Mutating a nanobody against a glutaredoxin

The target was a glutaredoxin from Thermoproteota.

Target sequence: MSEEEYAELFTPEVESALQDALKDMKGPVEAYVFIDSSDRNCNYCEVTRKFLDFVSKAAPKDESGSSLLKVHVVDRAKESDKALFSEFNVSRVPTVAFYKGYIRWTGAPLGEEIRALVETIVRLSQGESGLSPETVNAIKEKLNGQVKVEVVVTPSCPYCPYAALLSHMVAYEACKAGKCNIISDVVEAYENQDIAEKYQVMSVPTLAVNESVEFIGVPNEENFIDTLVQKQK

Starting nanobody sequence: QVQLVESGGGLVQAGGSLRLSCVVSGSTPGAIFMGWYRQAPGKQRELVAAIILDMFTFYVDSVKGRFTISKDNAKKTVYLQMNSLKPEDTADYFCNLKIFGLDPRNVWGQGTQVTVSS

The predicted pose of the binder on its target:
């Protein structure tokens, strides 16, 4: 997509709206954008990188004039960056990750997922998940095992952002509790068809917990937590 | 393909009301911006009202309190309710969608004319 095509989408008004959406950020948020510039088959690496840069441009500045959204481009074609792929346990590109990869999108977080991306950034910046006290207590008291949540989505799915956000905020609370024992991986189905086929995904969102499909559709918060407690390893 | 068809324009006396409709055909996965622009003769096109990121509304200062943007997802329609119309509101009104998914698109309607007589 050309610079002119990007400019037609990212007008001053869209930028101003992103600024408004991000205005309540308080602390810095570190975003890692994993790409492979040598892979001509990464069709969405460049657009994902450019979008995160645009969101960073719209975010509030710290006292030094730097964006509160700190974007780190991690390129597999660059030898010095390969250690971060291993550290974040990232094997697919593009991937957008927070909190050492415990909160991530595998594939481009575009289309409807933009709403979940922006909201995730704001909540991480504020240090608040928005989960109920009962859910937060359950994460602290009952979730001591290992959990991987895969939320299979598409860019056109209007309800998928709610499932993505719920999953991400649960993983965030686990990290706040000092555990970081929950991986929340929102997987874009068209870019990662093998994962969609593995779970026989027929509609989105579909949520797998520790490689077992547990929800089709957006789960309610209580049922989601109960399932994670049951399925933890 | 995404297509936009505006309706609801016409001639109205100052102080009157109109409701513009923009019917969206085709799939609109991940619209980040749904809005109305206007262009008066001899003037640059200006953004009038928008729903952005499905969360925020924008209104240009000259229409605040008089115009309301809304949408009906079931009808795939974006509305601009225009109350207390003034001759200065006379313009061609255009619906615009900005879609940013795996197939990004900036989609415009053909426009609908609003004329406000004094």
């Amino acid at each position: 997509m050309s610079e002119e095509e990007y400019a037609e989408l990212f007008t001053p008004e869209v930028e101003s709206a992103l600024q408004d959406a991000l205005k309540d950020m308080k602390g810095p948020v570190e975003a890692y954008v994993f790409i492979d510039s040598s892979d001509r088959n990464c069709n969405y690496c460049e657009v994902t990188r450019k979008f995160l840069d645009f969101v960073s441009k719209a975010a509030p500045k710290d006292e030094s004039g730097s964006s509160l959204l700190k974007v780190h481009v991690v390129d597999r074609a660059k030898e010095s960056d390969k250690a971060l792929f291993s550290e974040f346990n990232v094997s697919r590109v593009p991937t957008v990750a927070f909190y050492k990869g415990y909160i991530r999108w595998t594939g481009a977080p575009l289309g409807e997922e933009i709403r979940a991306l922006v909201e995730t950034i704001v909540r991480l910046s504020q240090g608040e998940s928005g989960l109920s006290p009962e859910t937060v207590n359950a994460i602290k008291e009952k979730l001591n095992g290992q959990v991987k949540v895969e939320v299979v989505v598409t860019p056109s799915c209007p309800y998928c952002p709610y499932a993505a956000l719920l999953s991400h905020m649960v993983a965030y609370e686990a990290c706040k509790a000092g555990k970081c024992n929950i991986i929340s991986d929102v997987v874009e189905a068209y870019e990662n068809q093998d994962i969609a086929e593995k779970y026989q995904v027929m509609s989105v969102p579909t949520l797998a917990v520790n490689e077992s499909v547990e929800f089709i559709g957006v789960p309610n918060e209580e049922n989601f937590i109960d399932t994670l407690v049951q399925k933890q390893k | 393909q995404v297509q936009l068809v505006e309706s609801g324009g016409g001639l109205v006396q100052a102080g009157g009301s109109l409701r513009l409709s923009c019917v969206v055909s085709g799939s609109t996965p991940g619209a980040i911006f749904m809005g109305w622009y206007r262009q008066a003769p001899g003037k640059q096109r200006e953004l009038v009202a928008a729903i952005i990121l499905d969360m925020f509304t924008f209104y240009v200062d000259s229409v605040k309190g008089r115009f309301t943007i809304s949408k009906d997802n079931a009808k795939k329609t974006v509305y601009l309710q225009m109350n207390s119309l003034k001759p200065e509101d006379t313009a061609d009104y255009f619906c615009n969608l900005k879609i940013f998914g795996l197939d990004p698109r900036n989609v415009w309607g053909q426009g609908t004319q609003v004329t406000v007589s004094s």

Every structure described here, and every gain, loss or lack of change in binding, was computed rather than measured.

The first design changed the nanobody's Lys98 to Val and Arg105 to Lys, both in CDR3, and predicted affinity stayed about the same. Lys98 had hydrogen bonded to the backbone of target Glu8 and rested against target Leu9. Valine gave up the bond but touched both Leu9 and Val14, perhaps an even trade, while either residue at position 105 only grazed Leu9. The starting nanobody remained the parent sequence, the base for further mutations.

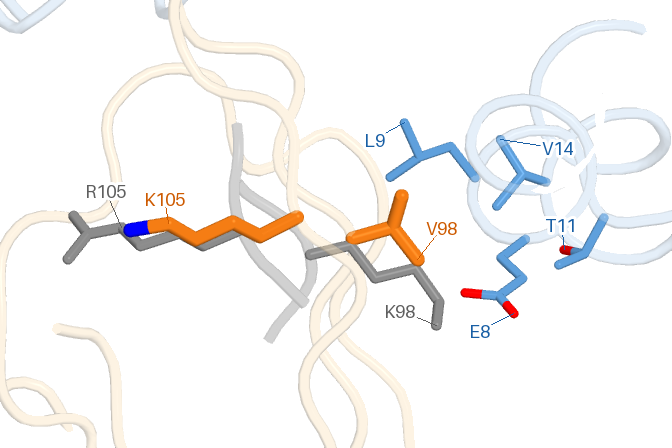
Lys98 to Val and Arg105 to Lys, with old side chains in gray, new ones in orange, and target Glu8, Leu9, Thr11 and Val14 in blue. Here and below, any dashes link polar atoms that lie close in one sampled model; some don't hold up in repeat predictions, and the text doesn't count them.

Combining Phe33 to Leu, Phe100 to Gly and Asn106 to Lys gave a large predicted loss, and the complex could not be modelled reliably. In CDR3, Phe100 had nestled among target Tyr6, Leu9, Phe10, Val47, Phe51 and Leu110. Emptying that hydrophobic pocket was a likely cause, although the other mutations may have contributed, since Phe33 in CDR1 had touched target Val14.

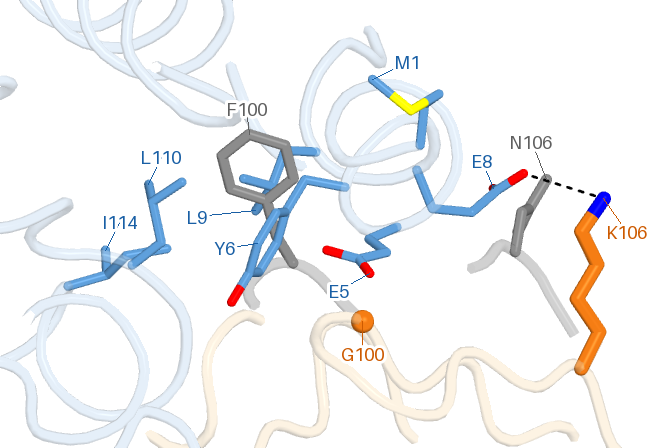
Phe100 to Gly and Asn106 to Lys, with target residues including Tyr6, Glu8, Leu9 and Leu110.

Mutating Ile32 to Phe in CDR1 was predicted to weaken binding greatly. The isoleucine had only brushed target Leu9, Val14 and Ile114. A rigid ring may have been too bulky in this setting, but there was no dependable structure to show it.

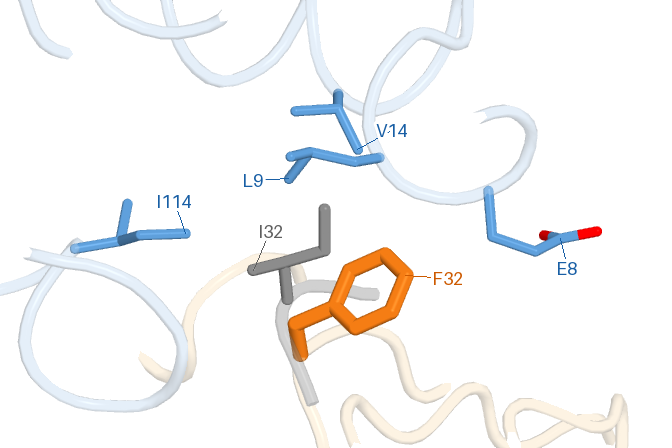
Ile32 to Phe beside target Glu8, Leu9, Val14 and Ile114.

With Leu102 to Asp in CDR3, predicted affinity fell. Leucine had lain against target Tyr44 and Pro155, whereas the aspartate's placement was uncertain. Burying a charge against those rings would probably cost it favorable contact with water.

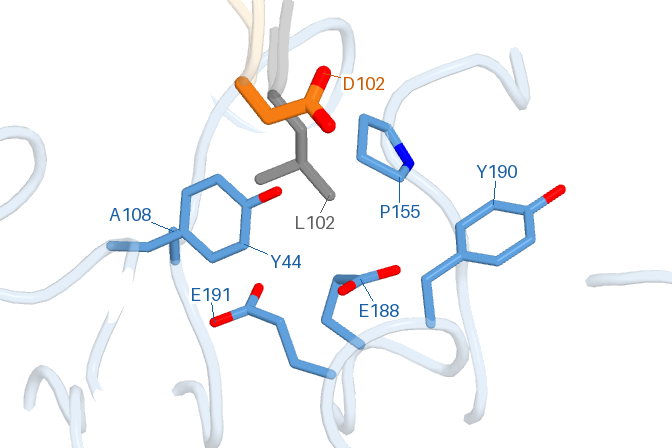
Leu102 to Asp, laid onto the parent's pose, near target Tyr44, Pro155, Glu188 and Glu191.

At the same position, Leu102 to Pro was predicted to boost binding. Proline kept the contact with target Tyr44 and lost the one with Pro155, so contacts alone did not explain the gain. Its ring restricts the backbone and may have steadied the loop while remaining nonpolar. This design became the parent sequence.

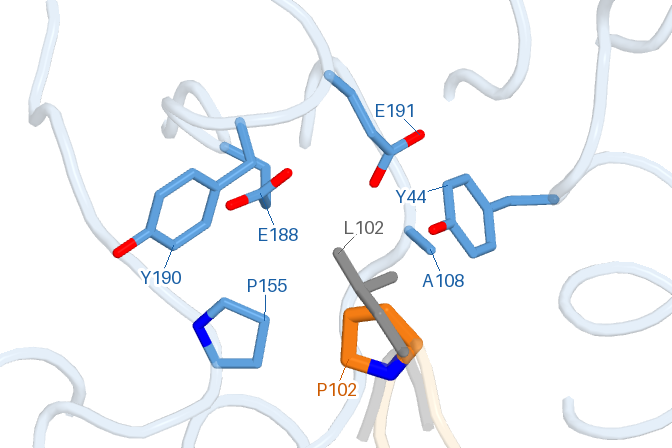
Leu102 to Pro near target Tyr44, Pro155 and Tyr190.

A design with Phe56 to Met and Phe100 to Glu was far less likely to bind, by the model, and had no trustworthy pose. Phe56 in CDR2 had leaned on target Asp20 and Ala21. The stronger suspect was the glutamate, which offered a charge to the hydrophobic pocket around Phe100, but neither mutation was tested alone.

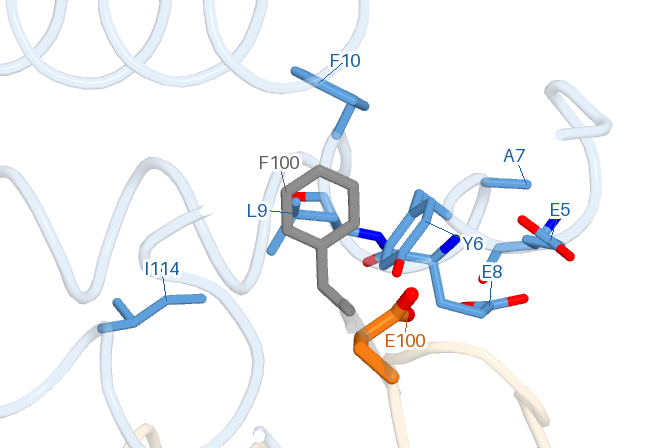
Phe100 to Glu, with target residues including Tyr6, Leu9, Phe10 and Ile114.

Two CDR2 mutations, Met55 to Phe and Phe58 to Tyr, together brought a predicted gain. Neither old side chain had made lasting contact. Now Phe55 lay on target Ala21, which the nanobody's Phe56 gave up, and Tyr58 reached target Glu13. A small alanine leaves room for a flat ring against a helix, and tyrosine suits a polar neighbor, so either could have helped. Both entered the parent sequence.

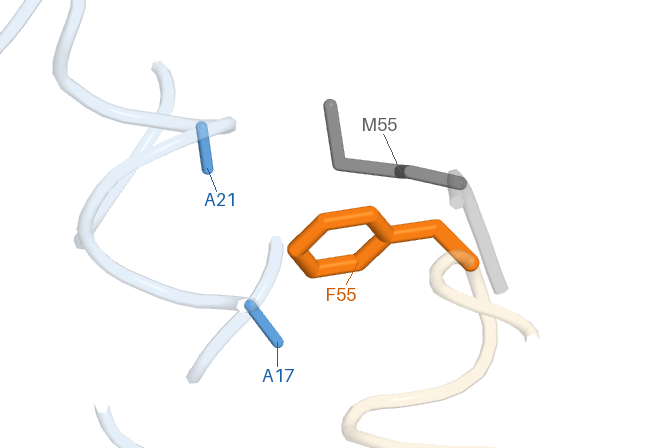
Met55 to Phe beside target Ala17 and Ala21.

Ile32 to Phe was tried on this new parent sequence, and predicted affinity dropped steeply. Isoleucine had made only glancing contact with target Leu9 and Ile114, and the mutant could not be placed with confidence. The mutations adopted so far had apparently not helped to accommodate the ring.

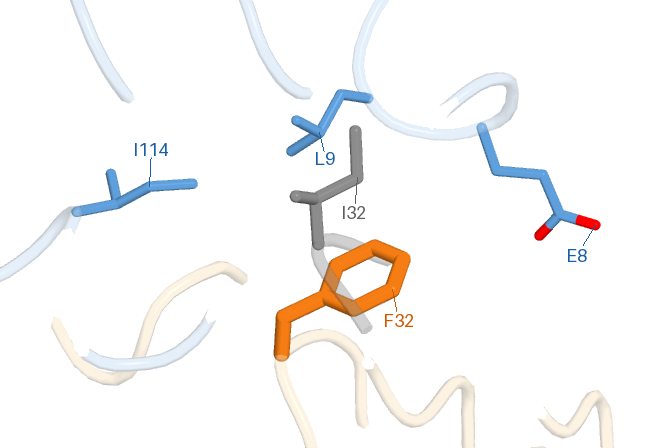
Ile32 to Phe near target Glu8, Leu9 and Ile114.

Pairing Asp54 to Asn with Pro102 to Trp was predicted to diminish binding sharply. Asp54 in CDR2 had formed a salt bridge with target Arg115, though it also sat near the like charge of Glu112. The pair removed that bridge and replaced the compact proline on target Tyr44 with the largest side chain. Without a reliable structure, the effects could not be separated.

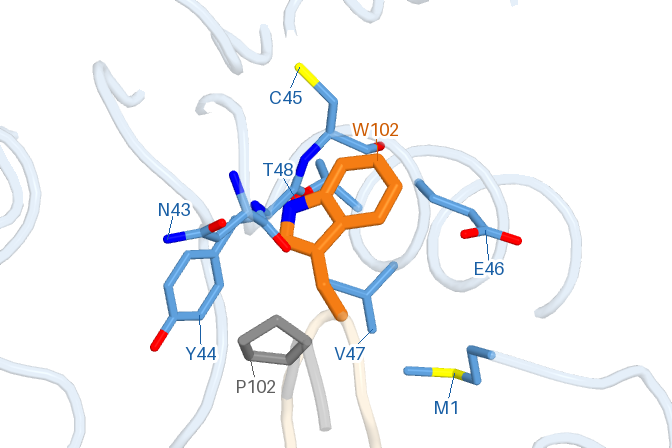
Pro102 to Trp, laid onto the parent's pose, near target Asn43, Tyr44 and Val47.

Changing Gly30 to Trp in CDR1 made little predicted difference. Where glycine had skimmed the surface, tryptophan pressed on target Leu110, Gly111 and Pro155. Other contacts came and went, with the nanobody's Tyr58 losing target Glu13 and its Phe100 losing target Leu9. These losses may have offset the new packing, and the mutation was not kept.

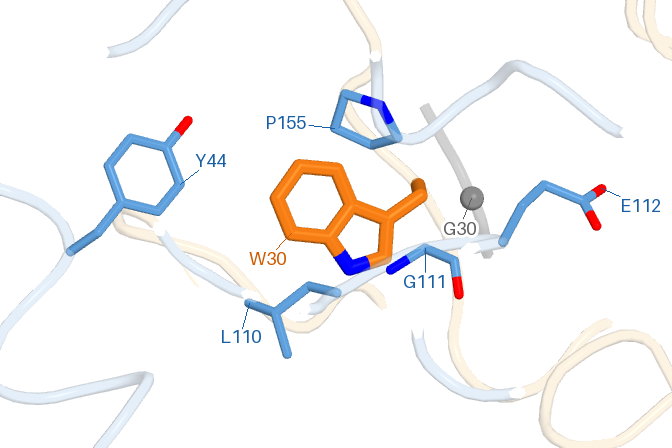
Gly30 to Trp near target Leu110, Gly111, Glu112 and Pro155.

Predicted affinity rose with Leu53 to Phe in CDR2. Leucine had touched target Ala17 and Leu18, and the ring kept both while extending to Val14 and Ile114. The nanobody's Phe55 also came to rest on target Arg115. The larger side chain seemed to fill this hydrophobic patch between helices more completely, and it joined the parent sequence.

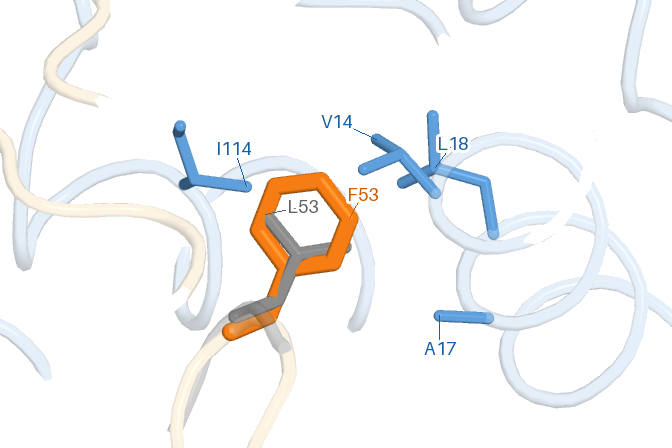
Leu53 to Phe among target Val14, Ala17, Leu18 and Ile114.

On its own, Arg105 to Lys left predicted binding essentially unchanged. Both side chains were positively charged and scarcely reached target Leu9, so the interface had little means of distinguishing them. The parent sequence kept its arginine.

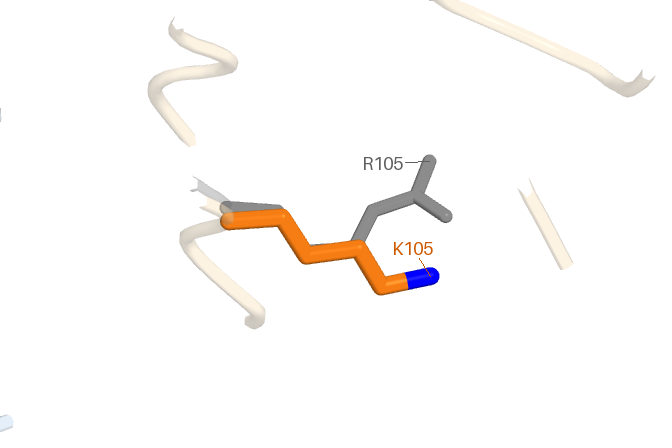
Arg105 to Lys, with no target residue close enough to be drawn.

Tyr58 to Arg together with Pro102 to Trp produced a large predicted loss. Tyr58 had contacted target Glu13 and Pro102 target Tyr44, but the new complex was too uncertain to interpret. Any attraction between arginine and the glutamate was evidently not enough. Both designs containing Trp102 had fared badly, which suggested, without proving, that it was too bulky.

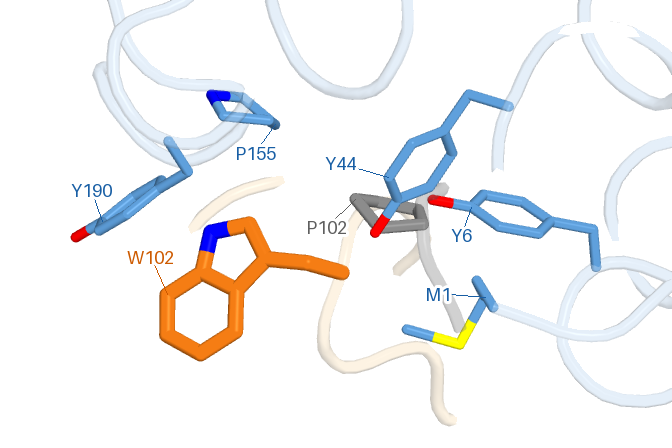
Pro102 to Trp near target Tyr6, Tyr44, Pro155 and Tyr190.

The CDR1 mutation Pro29 to Ala was predicted to be roughly neutral. Either residue made only faint contact with target Ser156, as might be expected at a tolerant edge of the interface. The nanobody's Phe53 gained target Phe51 and its Pro102 gained target Asn43, with no clear benefit, and Pro29 stayed.

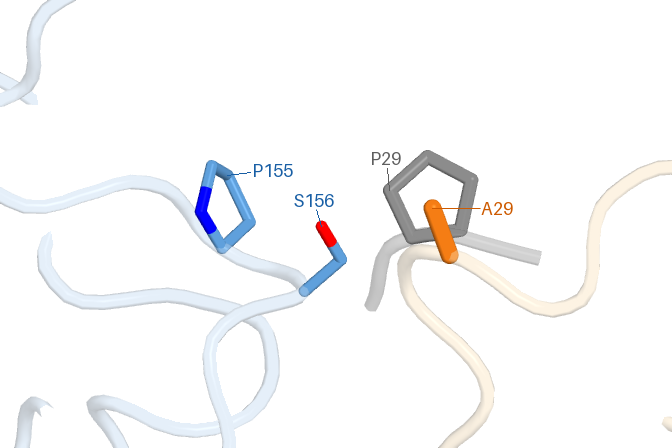
Pro29 to Ala beside target Pro155 and Ser156.

Lys98 to Leu made the nanobody less likely to bind, by the model. The hydrogen bond to target Glu8 and the packing against Leu9 gave way to a contact with target Glu5. The pose shifted, and the nanobody's Phe100 lost target Phe10. Because the earlier valine design had lost the same bond without a net penalty, the shift and the departure from Leu9 were the likelier explanation. Lys98 was retained.

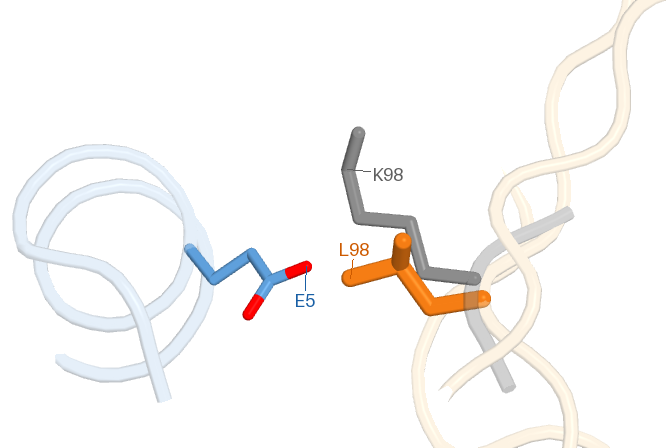
Lys98 to Leu near target Glu5, with the old binder laid onto the new pose.

A design combining Ile32 to Phe, Asp54 to Gly and Arg105 to Lys was predicted to strengthen binding. Phe32 settled against target Leu9, Phe10 and Val14, where isoleucine had made only light contact with the target. Asp54 had by now been barely in reach of target Arg115, Gly54 made no stable contact, and Lys105 still just grazed Leu9. Elsewhere, the nanobody's Pro29, Phe33 and Phe53 gained target Pro155, Val14 and Phe51, respectively, while Phe100 lost Leu9.

Phe32 alone had twice caused a large predicted loss, so its surroundings appeared to matter. A flexible Gly54, or the Phe53 acquired since those attempts, may have let the loops adjust around the ring, but no design isolated the cause. All three mutations were kept.

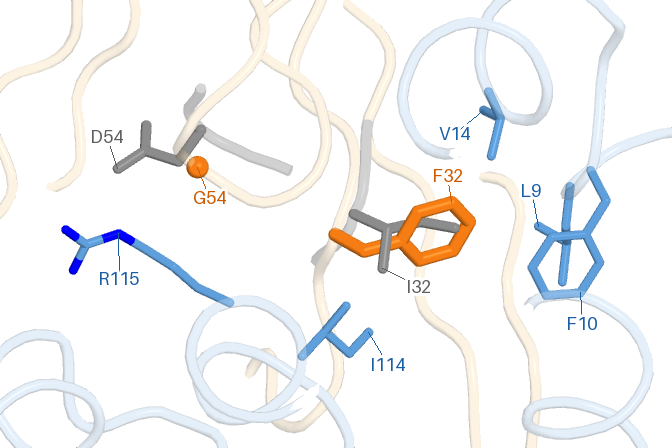
Ile32 to Phe and Asp54 to Gly, with target Leu9, Phe10, Val14, Ile114 and Arg115.

That design was the best overall, with a confidently modelled interface and a large predicted gain over the start. It carried Ile32 to Phe, Leu53 to Phe, Asp54 to Gly, Met55 to Phe, Phe58 to Tyr, Leu102 to Pro and Arg105 to Lys.

Final nanobody sequence: QVQLVESGGGLVQAGGSLRLSCVVSGSTPGAFFMGWYRQAPGKQRELVAAIIFGFFTYYVDSVKGRFTISKDNAKKTVYLQMNSLKPEDTADYFCNLKIFGPDPKNVWGQGTQVTVSS

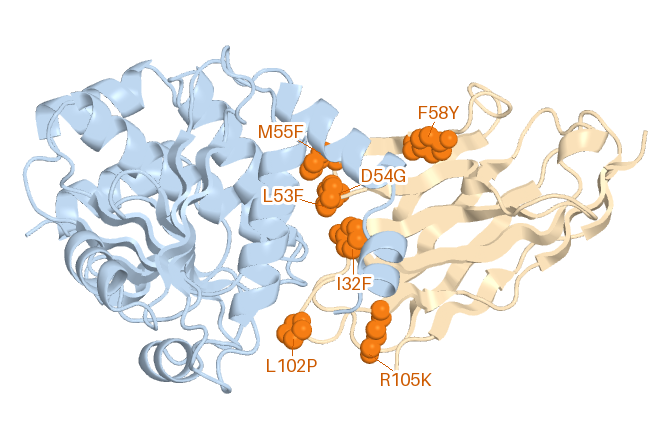
The whole final complex, with the target in pale blue, the nanobody in pale orange and side chains that differ from the start as orange spheres.

Against this target, the predictions favored aromatic side chains on a largely hydrophobic, helical surface. At the center, the nanobody's Phe100 sat against target Phe10, Val47, Phe51 and Leu110, and its Phe53 covered target Val14, Ala17, Leu18, Phe51 and Ile114. Around them, the favored binder placed Phe55 on target Ala21 and Arg115, Tyr58 on target Glu13, a compact Pro102 on target Tyr44, and Lys98 at the backbone of target Glu8. Phe32 was favored only alongside Phe53, Gly54 and Lys105.

The predictions argued against aspartate at binder position 102 and leucine at 98. Less directly, because the evidence came from combined mutations, they also disfavored glycine or glutamate at 100 and tryptophan at 102. The single mutations at 29, 30 and 105 were tolerated but offered no predicted advantage, even when they added contacts.